# Reshaping a minibinder against gamma-glutamylcyclotransferase

The surface this binder covered on gamma-glutamylcyclotransferase, an enzyme from the Bacteroidota/Chlorobiota group, was built mostly from helices and loops. It mixed aromatic and other nonpolar side chains with scattered charges. The structures and outcomes described here all came from computation, and none was measured.

Target sequence: MTPDLLFVYGSLRPADGHPMGRWLHTHARLLGPARTRGRLYDLGAYPGLIPAPDADREAAWVHGEVFRLPDPDRLLPRLDAYEGCGPQDHPPYLFERHPQPVVLADGARVTAWVYRYNRPVAGAPLIPSGDWLDRR

Starting binder, 68 residues: MPLSPEKEEIIREVKFQFIQRADEEDSERAAEEFAELMPHLSELAHDLGGMSLEEMKEMLEELMAEYQ

Computed backbone of the complex, before any changes:
């Protein structure tokens, strides 16, 4: 089963204003606010989500939005290329796309694609809020 | 040697230009140009560890001129 949902937490979020986020909003339907388990790091130009360890049941939440992708087979390859995990990229990839549980604002639990950061975060500040738009 | 996030963002901005072209123009031609460009960007990502942001930006502007 291939998810048709995408969770975004950084540059692709509608309120961020990045052109690629606007492109996504043109081609996909915003379902609303959401959160997923993980740690969020401030990499300067964009954030990176690192998976929380399975043993940490109190893992931090990362805040974002979920989009429905009406044509995942056409949209995901473009998103993969943009995020540095497409067919023309080489390991170690910049991000990697994984299916992951996400909780919508109404409490519904869904599986969505998440681009997890795949490079070291040593030296980068943790964003304690888990929210790129509230990273002070 | 991995690129800094600032350099990776510049590459992502270049990638976005081709993604946008694929939607607004001849999508087959844009896809072919995208496939030709992506190996160069991947190689640049591996080779550019010591280059300044300004030098990288200039090089990418020259490369992009070939893929109008």
């Amino acid at each position: 089963m291939t998810p048709d949902l995408l969770f975004v937490y950084g540059s692709l979020r509608p309120a961020d204003g990045h052109p690629m986020g606007r492109w996504l909003h043109t081609h996909a339907r915003l379902l609303g606010p959401a959160r997923t388990r993980g740690r969020l790091y401030d990499l300067g130009a964009y954030p990176g989500l690192i998976p929380a360890p399975d043993a940490d049941r109190e893992a931090a939440w990362v805040h974002g939005e979920v989009f429905r992708l009406p044509d995942p087979d056409r949209l995901l390859p473009r998103l993969d290329a943009y995020e540095g995990c497409g067919p023309q990229d080489h390991p170690p990839y910049l991000f990697e796309r994984h299916p992951q549980p996400v909780v919508l604002a109404d409490g519904a639990r869904v599986t969505a694609w998440v681009y997890r950061y795949n490079r070291p975060v040593a030296g980068a500040p943790l964003i304690p809020s888990g929210d790129w738009l509230d990273r002070r | 040697m991995p690129l800094s996030p600032e350099k990776e963002e510049i590459i992502r901005e270049v990638k976005f230009q081709f993604i946008q072209r694929a939607d607004e123009e001849d999508s087959e031609r844009a896809a072919e140009e995208f496939a030709e460009l992506m190996p160069h960007l991947s190689e640049l990502a591996h080779d550019l560890g010591g280059m300044s942001l300004e030098e990288m930006k200039e090089m990418l502007e020259e490369l992009m001129a070939e893929y109008q």

The binder's first helix ran across target residues Tyr46, Tyr82, Met20 and Trp23, while its second reached the target's Ala81 and Gln88. A script chose the mutations, and each variant was built from and compared with the working design, the best one so far. Mutated residues always belong to the binder.

## Glu6→Ile + Lys15→Leu + Ala22→Arg + Asp23→Tyr

These first-helix mutations were expected to reduce affinity sharply, and no reliable pose emerged. Glu6 and Ala22 had only grazed the target. Lys15, however, had hydrogen-bonded to the backbone of target Ala81 and paired with Asp89, while Asp23 had bonded to the target's Trp23, His27 and Arg78. Losing these polar links was a plausible cause, though no one mutation could be blamed.

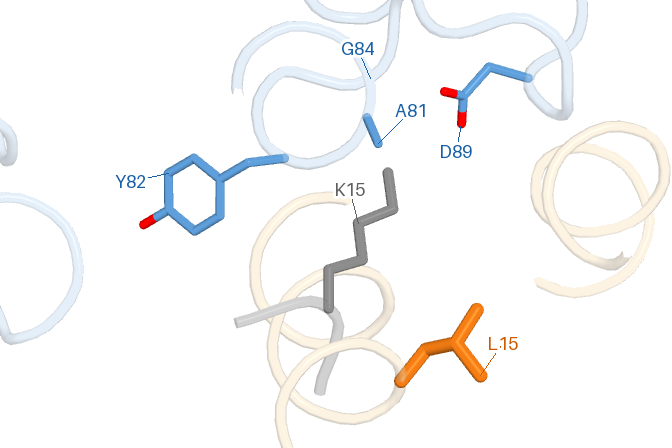
Lys15→Leu overlaid on the earlier pose near target Ala81, Tyr82 and Asp89, with the old side chain gray, the new one orange and target residues blue. Throughout, dashed lines are the polar contacts of just the one model drawn; only those that persist from model to model count as bonds in the text.

## Glu6→Ala

Predicted binding was essentially unchanged, and the starting design stayed. Glu6 had merely brushed target Ala45, and alanine made no lasting contact, so this side chain seemed dispensable.

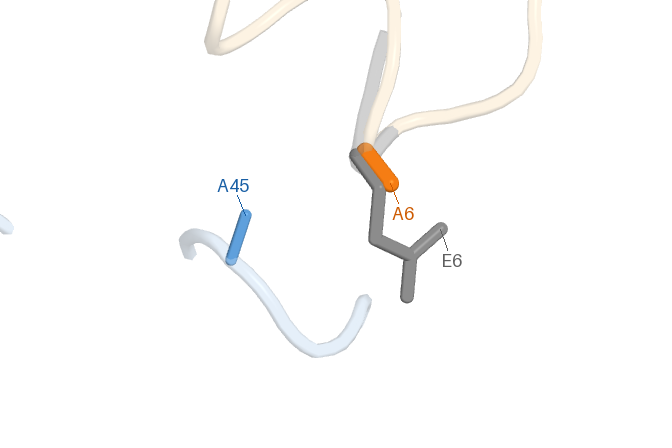
Glu6→Ala beside target Ala45.

## Glu6→Ser + Glu8→Arg + Asp23→Arg + Phe34→Met

This variant was predicted to bind far worse and could not be placed with confidence. Glu8 had formed a salt bridge with target Arg119, and Asp23 another with Arg78, so both charge reversals probably turned attraction into repulsion. Phe34, in the second helix, had also rested on target Ala81.

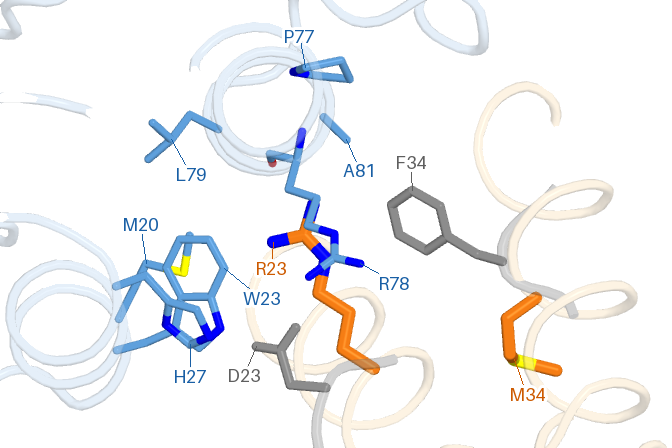
Asp23→Arg and Phe34→Met overlaid on the earlier pose near target Trp23, His27, Arg78 and Ala81.

## Glu8→Met + Glu9→Gln + His46→Lys

A weaker binder was expected here, and its pose was uncertain. Methionine could not reproduce Glu8's salt bridge to target Arg119, and glutamine removed the charge from Glu9, which had hydrogen-bonded to target His18. The binder's His46 had no steady partner, making the two glutamates the likelier explanation.

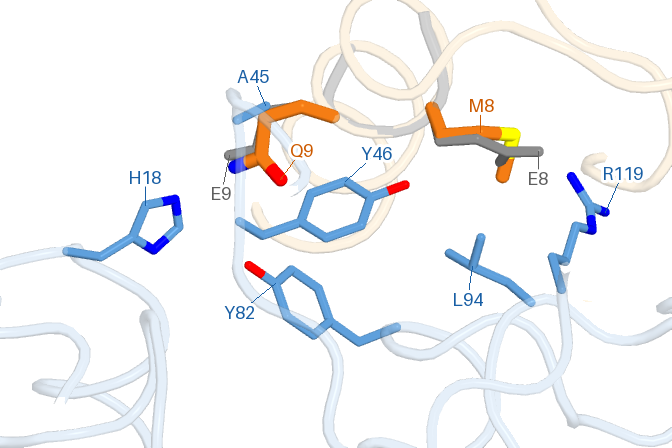
Glu8→Met and Glu9→Gln near target His18, Tyr46 and Arg119.

## Pro2→Tyr

This mutation was expected to enhance affinity, and the variant became the working design. In the binder's N-terminal loop, proline had scarcely reached target Arg119. Tyrosine lay against Pro92, Arg119 and Pro120. Aromatic rings pair well with proline rings and arginine's flat tip, which probably outweighed the loss of binder Phe34's contact with target Ala81.

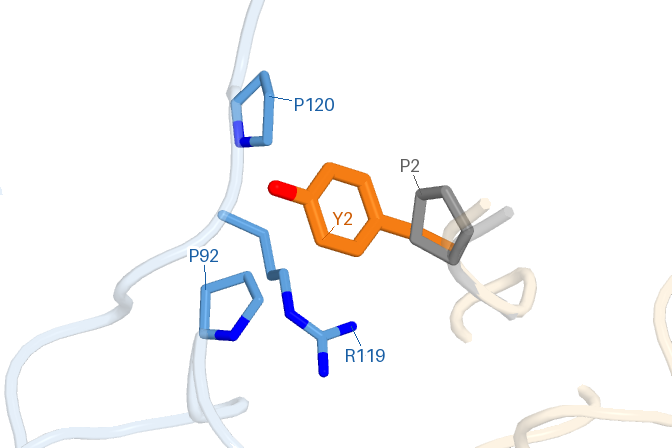
Pro2→Tyr with target Pro92, Arg119 and Pro120.

## Ser42→Ala

The variant performed about the same in silico and was not kept. The second helix lost Ser42's hydrogen bond to the backbone of target Gln88, while Phe34 regained target Ala81. Either the bond mattered little or the two changes offset each other.

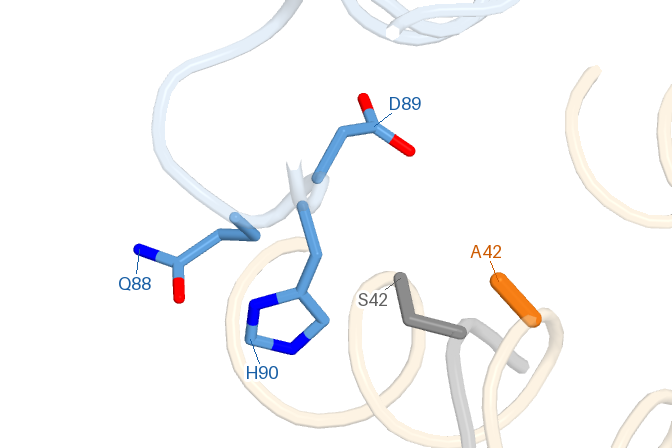
Ser42→Ala near target Gln88, Asp89 and His90.

## Arg12→Gln + Lys15→Leu + Pro39→Val

Predicted binding fell steeply, leaving no trustworthy pose. Arg12 had lain against target Tyr46 and Tyr82, hydrogen-bonded to the latter and paired with Glu83. Pro39 had touched target Gln88. Neutralizing both Arg12 and Lys15 removed the partners of two target acids, a likely reason for the drop.

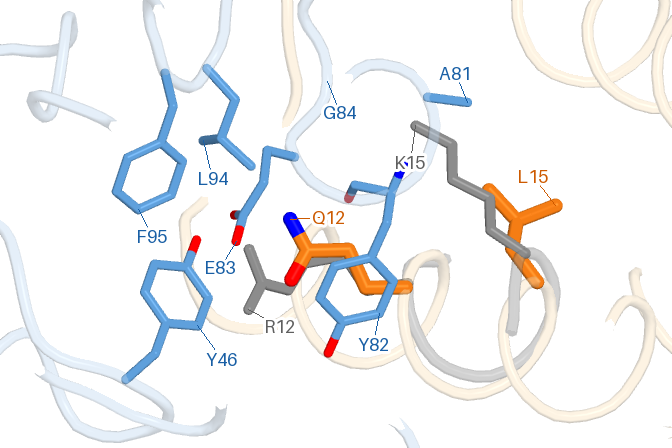
Arg12→Gln and Lys15→Leu overlaid on the earlier pose near target Tyr46, Ala81, Tyr82 and Glu83.

## Leu3→Trp

The tryptophan variant badly underperformed in silico and had no dependable pose. Leu3, in the N-terminal loop, had only skimmed target Arg119, so the contacts did not explain a loss this large.

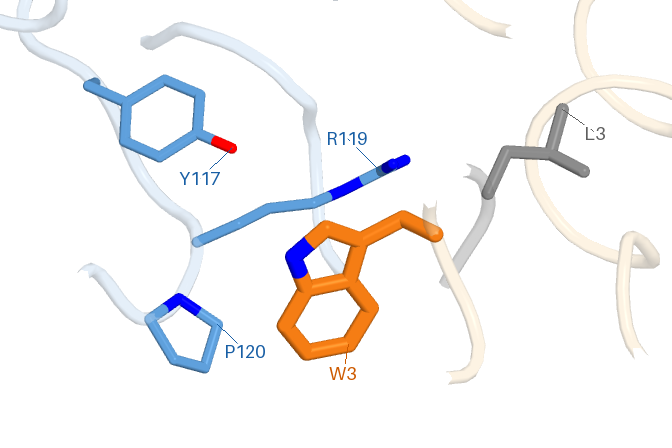
Leu3→Trp near target Tyr117, Arg119 and Pro120.

## Lys15→Met

This single mutation was expected to reduce affinity greatly, and the binder's placement became uncertain. Methionine resembles lysine's long nonpolar stem, which had rested on target Ala81 and Tyr82. It lacks the amine that bonded to the Ala81 backbone and Asp89, suggesting that packing alone was insufficient here.

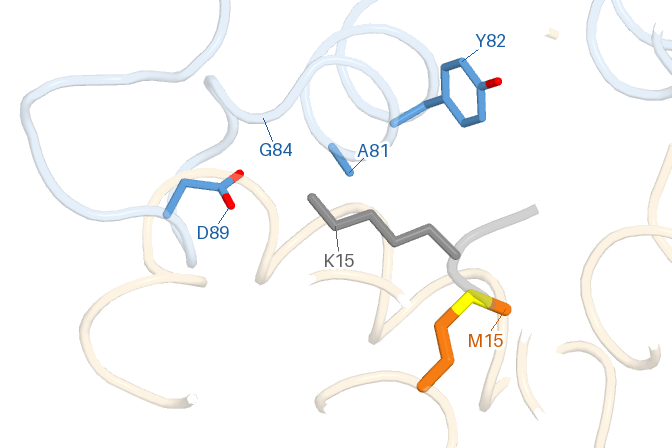
Lys15→Met overlaid on the earlier pose near target Ala81, Tyr82 and Asp89.

## Ala22→Val + Ser42→Ala

Together these were predicted to bind better, and both entered the working design. Val22 just reached target Arg78, where alanine had made no steady contact. Ala42 traded serine's hydrogen bond for glancing contacts with target Gln88, Asp89 and His90, and binder His46 settled against His90. Since Ser42→Ala alone had been neutral, the gain probably came from valine or the pairing.

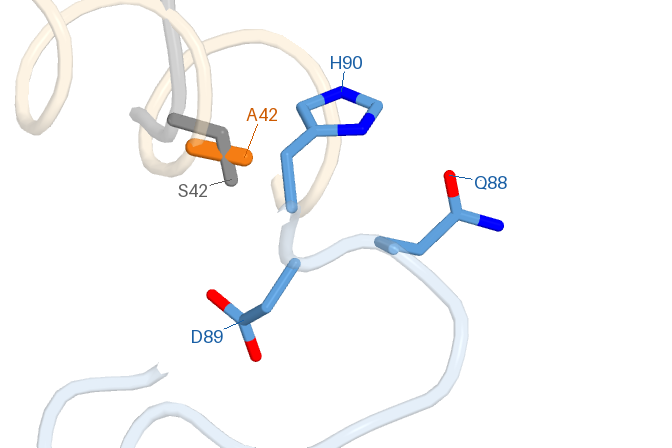
Ser42→Ala with target Gln88, Asp89 and His90.

## Lys15→Arg + Asp23→Asn

Predicted binding was greatly reduced, with no convincing pose. Arginine kept Lys15's charge, but its broader tip may have fitted poorly by target Ala81. Asparagine could still hydrogen-bond but could not keep Asp23's salt bridges, by then to both Arg74 and Arg78 of the target. Either change could have been responsible.

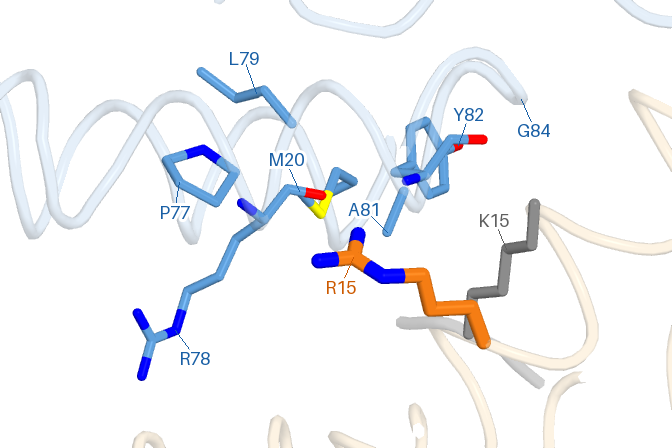
Lys15→Arg overlaid on the earlier pose near target Arg78, Ala81 and Tyr82.

## Ala31→Glu

Expected affinity hardly moved, so the working design stood. Alanine in the second helix had no steady contact, whereas glutamate formed a salt bridge with target Arg78. Exposed ion pairs often gain little over contact with water, which may have applied here.

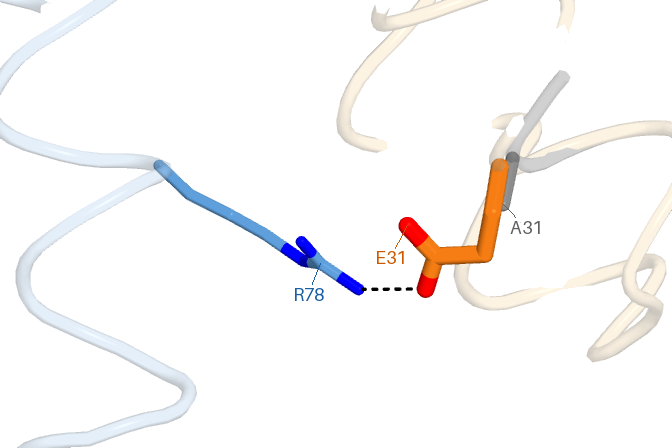
Ala31→Glu with target Arg78.

## Arg12→Ile + Val22→Ile + Asp23→Ala

This trio was expected to be a much weaker binder, and its pose was unresolved. Position 22 grew only slightly, but the other mutations removed Arg12's pairing with target Glu83 and Asp23's polar bonds to target Trp23, Arg74 and Arg78. Nonpolar side chains probably could not compensate.

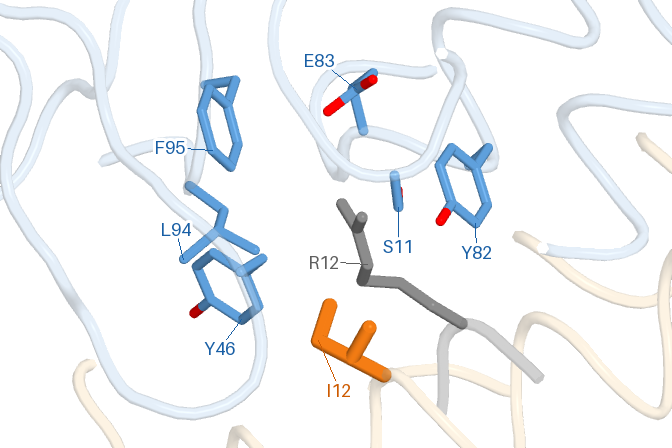
Arg12→Ile near target Tyr46, Tyr82 and Glu83.

## Phe34→Val + Met38→Val + Ala42→Lys + His46→Tyr

These second-helix mutations were predicted to bind far worse. The shorter valines lost a light touch on target Ala81 and packing on Gln88. Tyrosine lost histidine's contact with target His90, Lys42 only grazed Asp89, and binder Pro39 left Gln88. The helix had largely disengaged, which probably explained the decline.

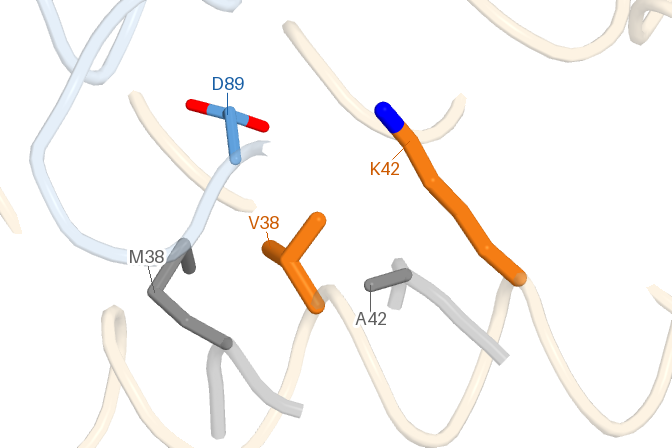
Ala42→Lys and Met38→Val near target Asp89, with the old binder overlaid on the new pose.

## Glu6→Ala + Ala31→Glu + His46→Gln

The combination outperformed the working design in silico and replaced it. Gln46 kept histidine's packing on target His90 and added a hydrogen bond. Glu31 took over the salt bridge to target Arg78 from Asp23, and Ala6 brushed target Ala45. The first two mutations had each been neutral alone, pointing to glutamine or a joint effect, though glutamine was never tested separately.

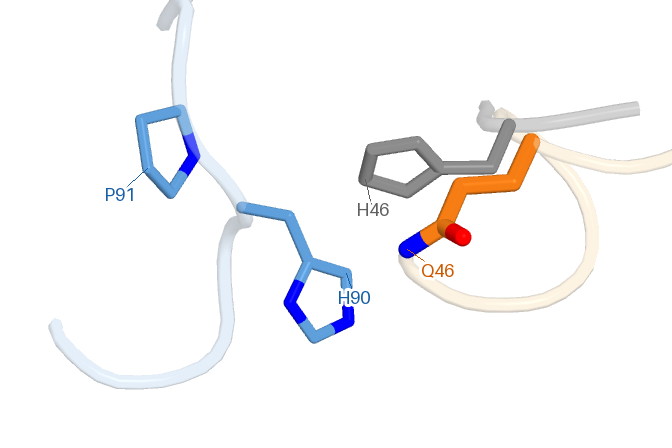
His46→Gln with target His90 and Pro91.

## Pro39→Arg

Predicted binding improved, and arginine was carried forward. Like proline, it rested on target Gln88. Binder Phe34 and Met38 gained packing on target Ala81, while Gln46 lost its packing on His90. Proline cannot donate a helical backbone hydrogen bond, so replacing it may have let the second helix sit better.

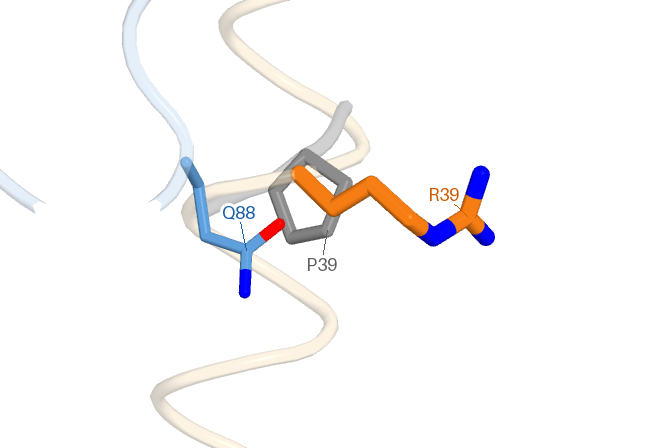
Pro39→Arg with target Gln88.

## Glu13→Asp + Glu24→Arg + Met38→Leu

A far weaker binder was expected, and no pose could be trusted. Met38 had packed against target Ala81 and Gln88, while neither first-helix glutamate had a steady target contact. Aspartate suits helices less well than glutamate, but the contacts could not identify the cause.

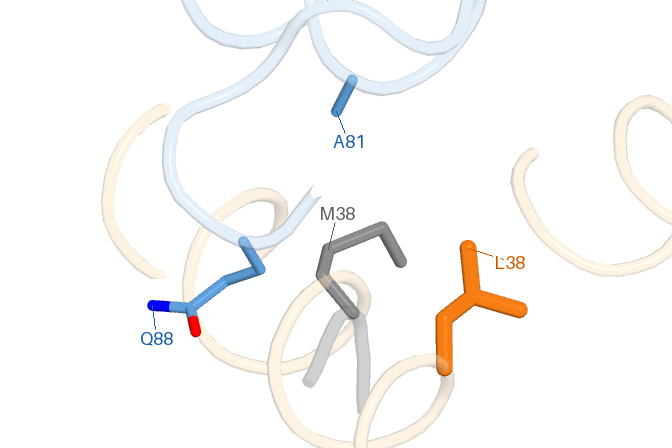
Met38→Leu overlaid on the earlier pose near target Ala81 and Gln88.

## Ala35→Lys + Met38→Leu + Met64→Arg + Gln68→Asp

This set was expected to enhance affinity and became the working design. Leu38 preserved methionine's packing on target Ala81 and Gln88, so leucine alone was unlikely to explain the previous variant's drop. Lys35, like alanine, only skimmed Gln88, and positions 64 and 68, in the third helix and tail, made no steady contact. Binder Arg12 gained a hydrogen bond to target Ser11, while Val22 lost packing on Arg78 and Asp23 its bridge to Arg74. No single mutation could be credited.

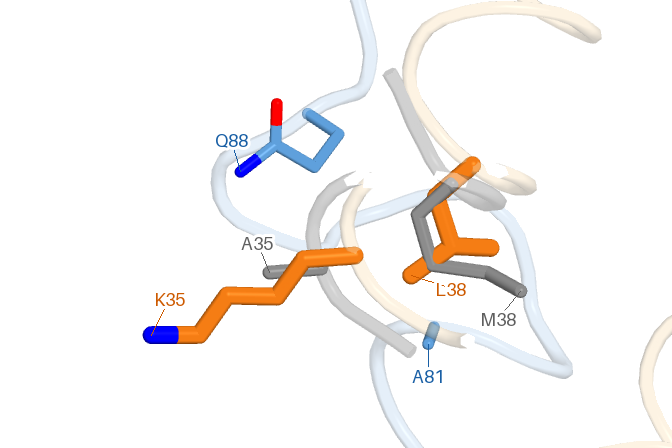
Met38→Leu and Ala35→Lys with target Ala81 and Gln88.

## Leu3→Glu

The variant was predicted to bind much worse and was dropped. Glutamate, like leucine, only grazed target Arg119 and formed no salt bridge. Binder Asp23 lost its hydrogen bond to target His27, while it and Val22 regained contacts with Arg78. These shifts did not readily explain the loss. With tryptophan also faring poorly, leucine may have helped position the N-terminal loop.

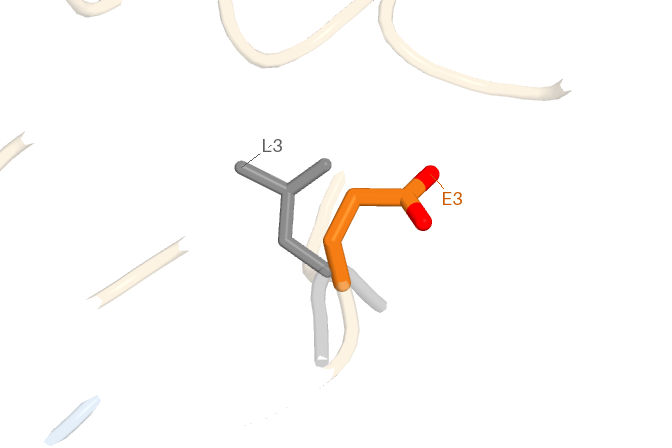
Leu3→Glu, with no target residue close enough to be drawn.

## The resulting design

The best design was the one completed by Ala35→Lys + Met38→Leu + Met64→Arg + Gln68→Asp. It also carried Tyr2, Ala6, Val22, Glu31, Arg39, Ala42 and Gln46. Its interface was modelled with confidence, and it was predicted to bind far better than the start.

Its sequence: MYLSPAKEEIIREVKFQFIQRVDEEDSERAEEEFKELLRHLAELAQDLGGMSLEEMKEMLEELRAEYD

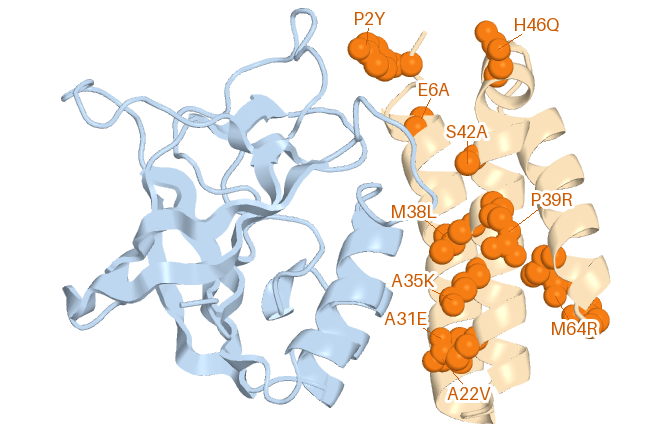
The whole complex, with the target pale blue, the binder pale orange and side chains that differ from the start as orange spheres.

## What this target wants from a binder

The predictions favored keeping the first helix's charged residues: Glu8 facing target Arg119, Glu9 facing His18, Arg12 by Tyr46, Tyr82 and Glu83, Lys15 at the Ala81 backbone, and Asp23 by Trp23 and His27. The evidence was strongest for Lys15, the only one mutated alone. Binder Pro5 covered target Leu43 and Tyr46, and Phe16 and Ile19 covered Met20 and Trp23, though none of these three was varied.

Around this core, the predictions favored tyrosine at binder position 2, against the target's Pro92, Arg119 and Pro120, and arginine over proline at 39. Phenylalanine at 34 and leucine or methionine at 38 suited target Ala81 and its surroundings. Val22, Glu31 and Gln46 appeared in improved designs only alongside other mutations.

The changes to avoid, on these predictions, were neutralizing or reversing the first helix's interface charges, shortening the second helix's nonpolar side chains together, and swapping Leu3 for tryptophan or glutamate, however little it touched the target.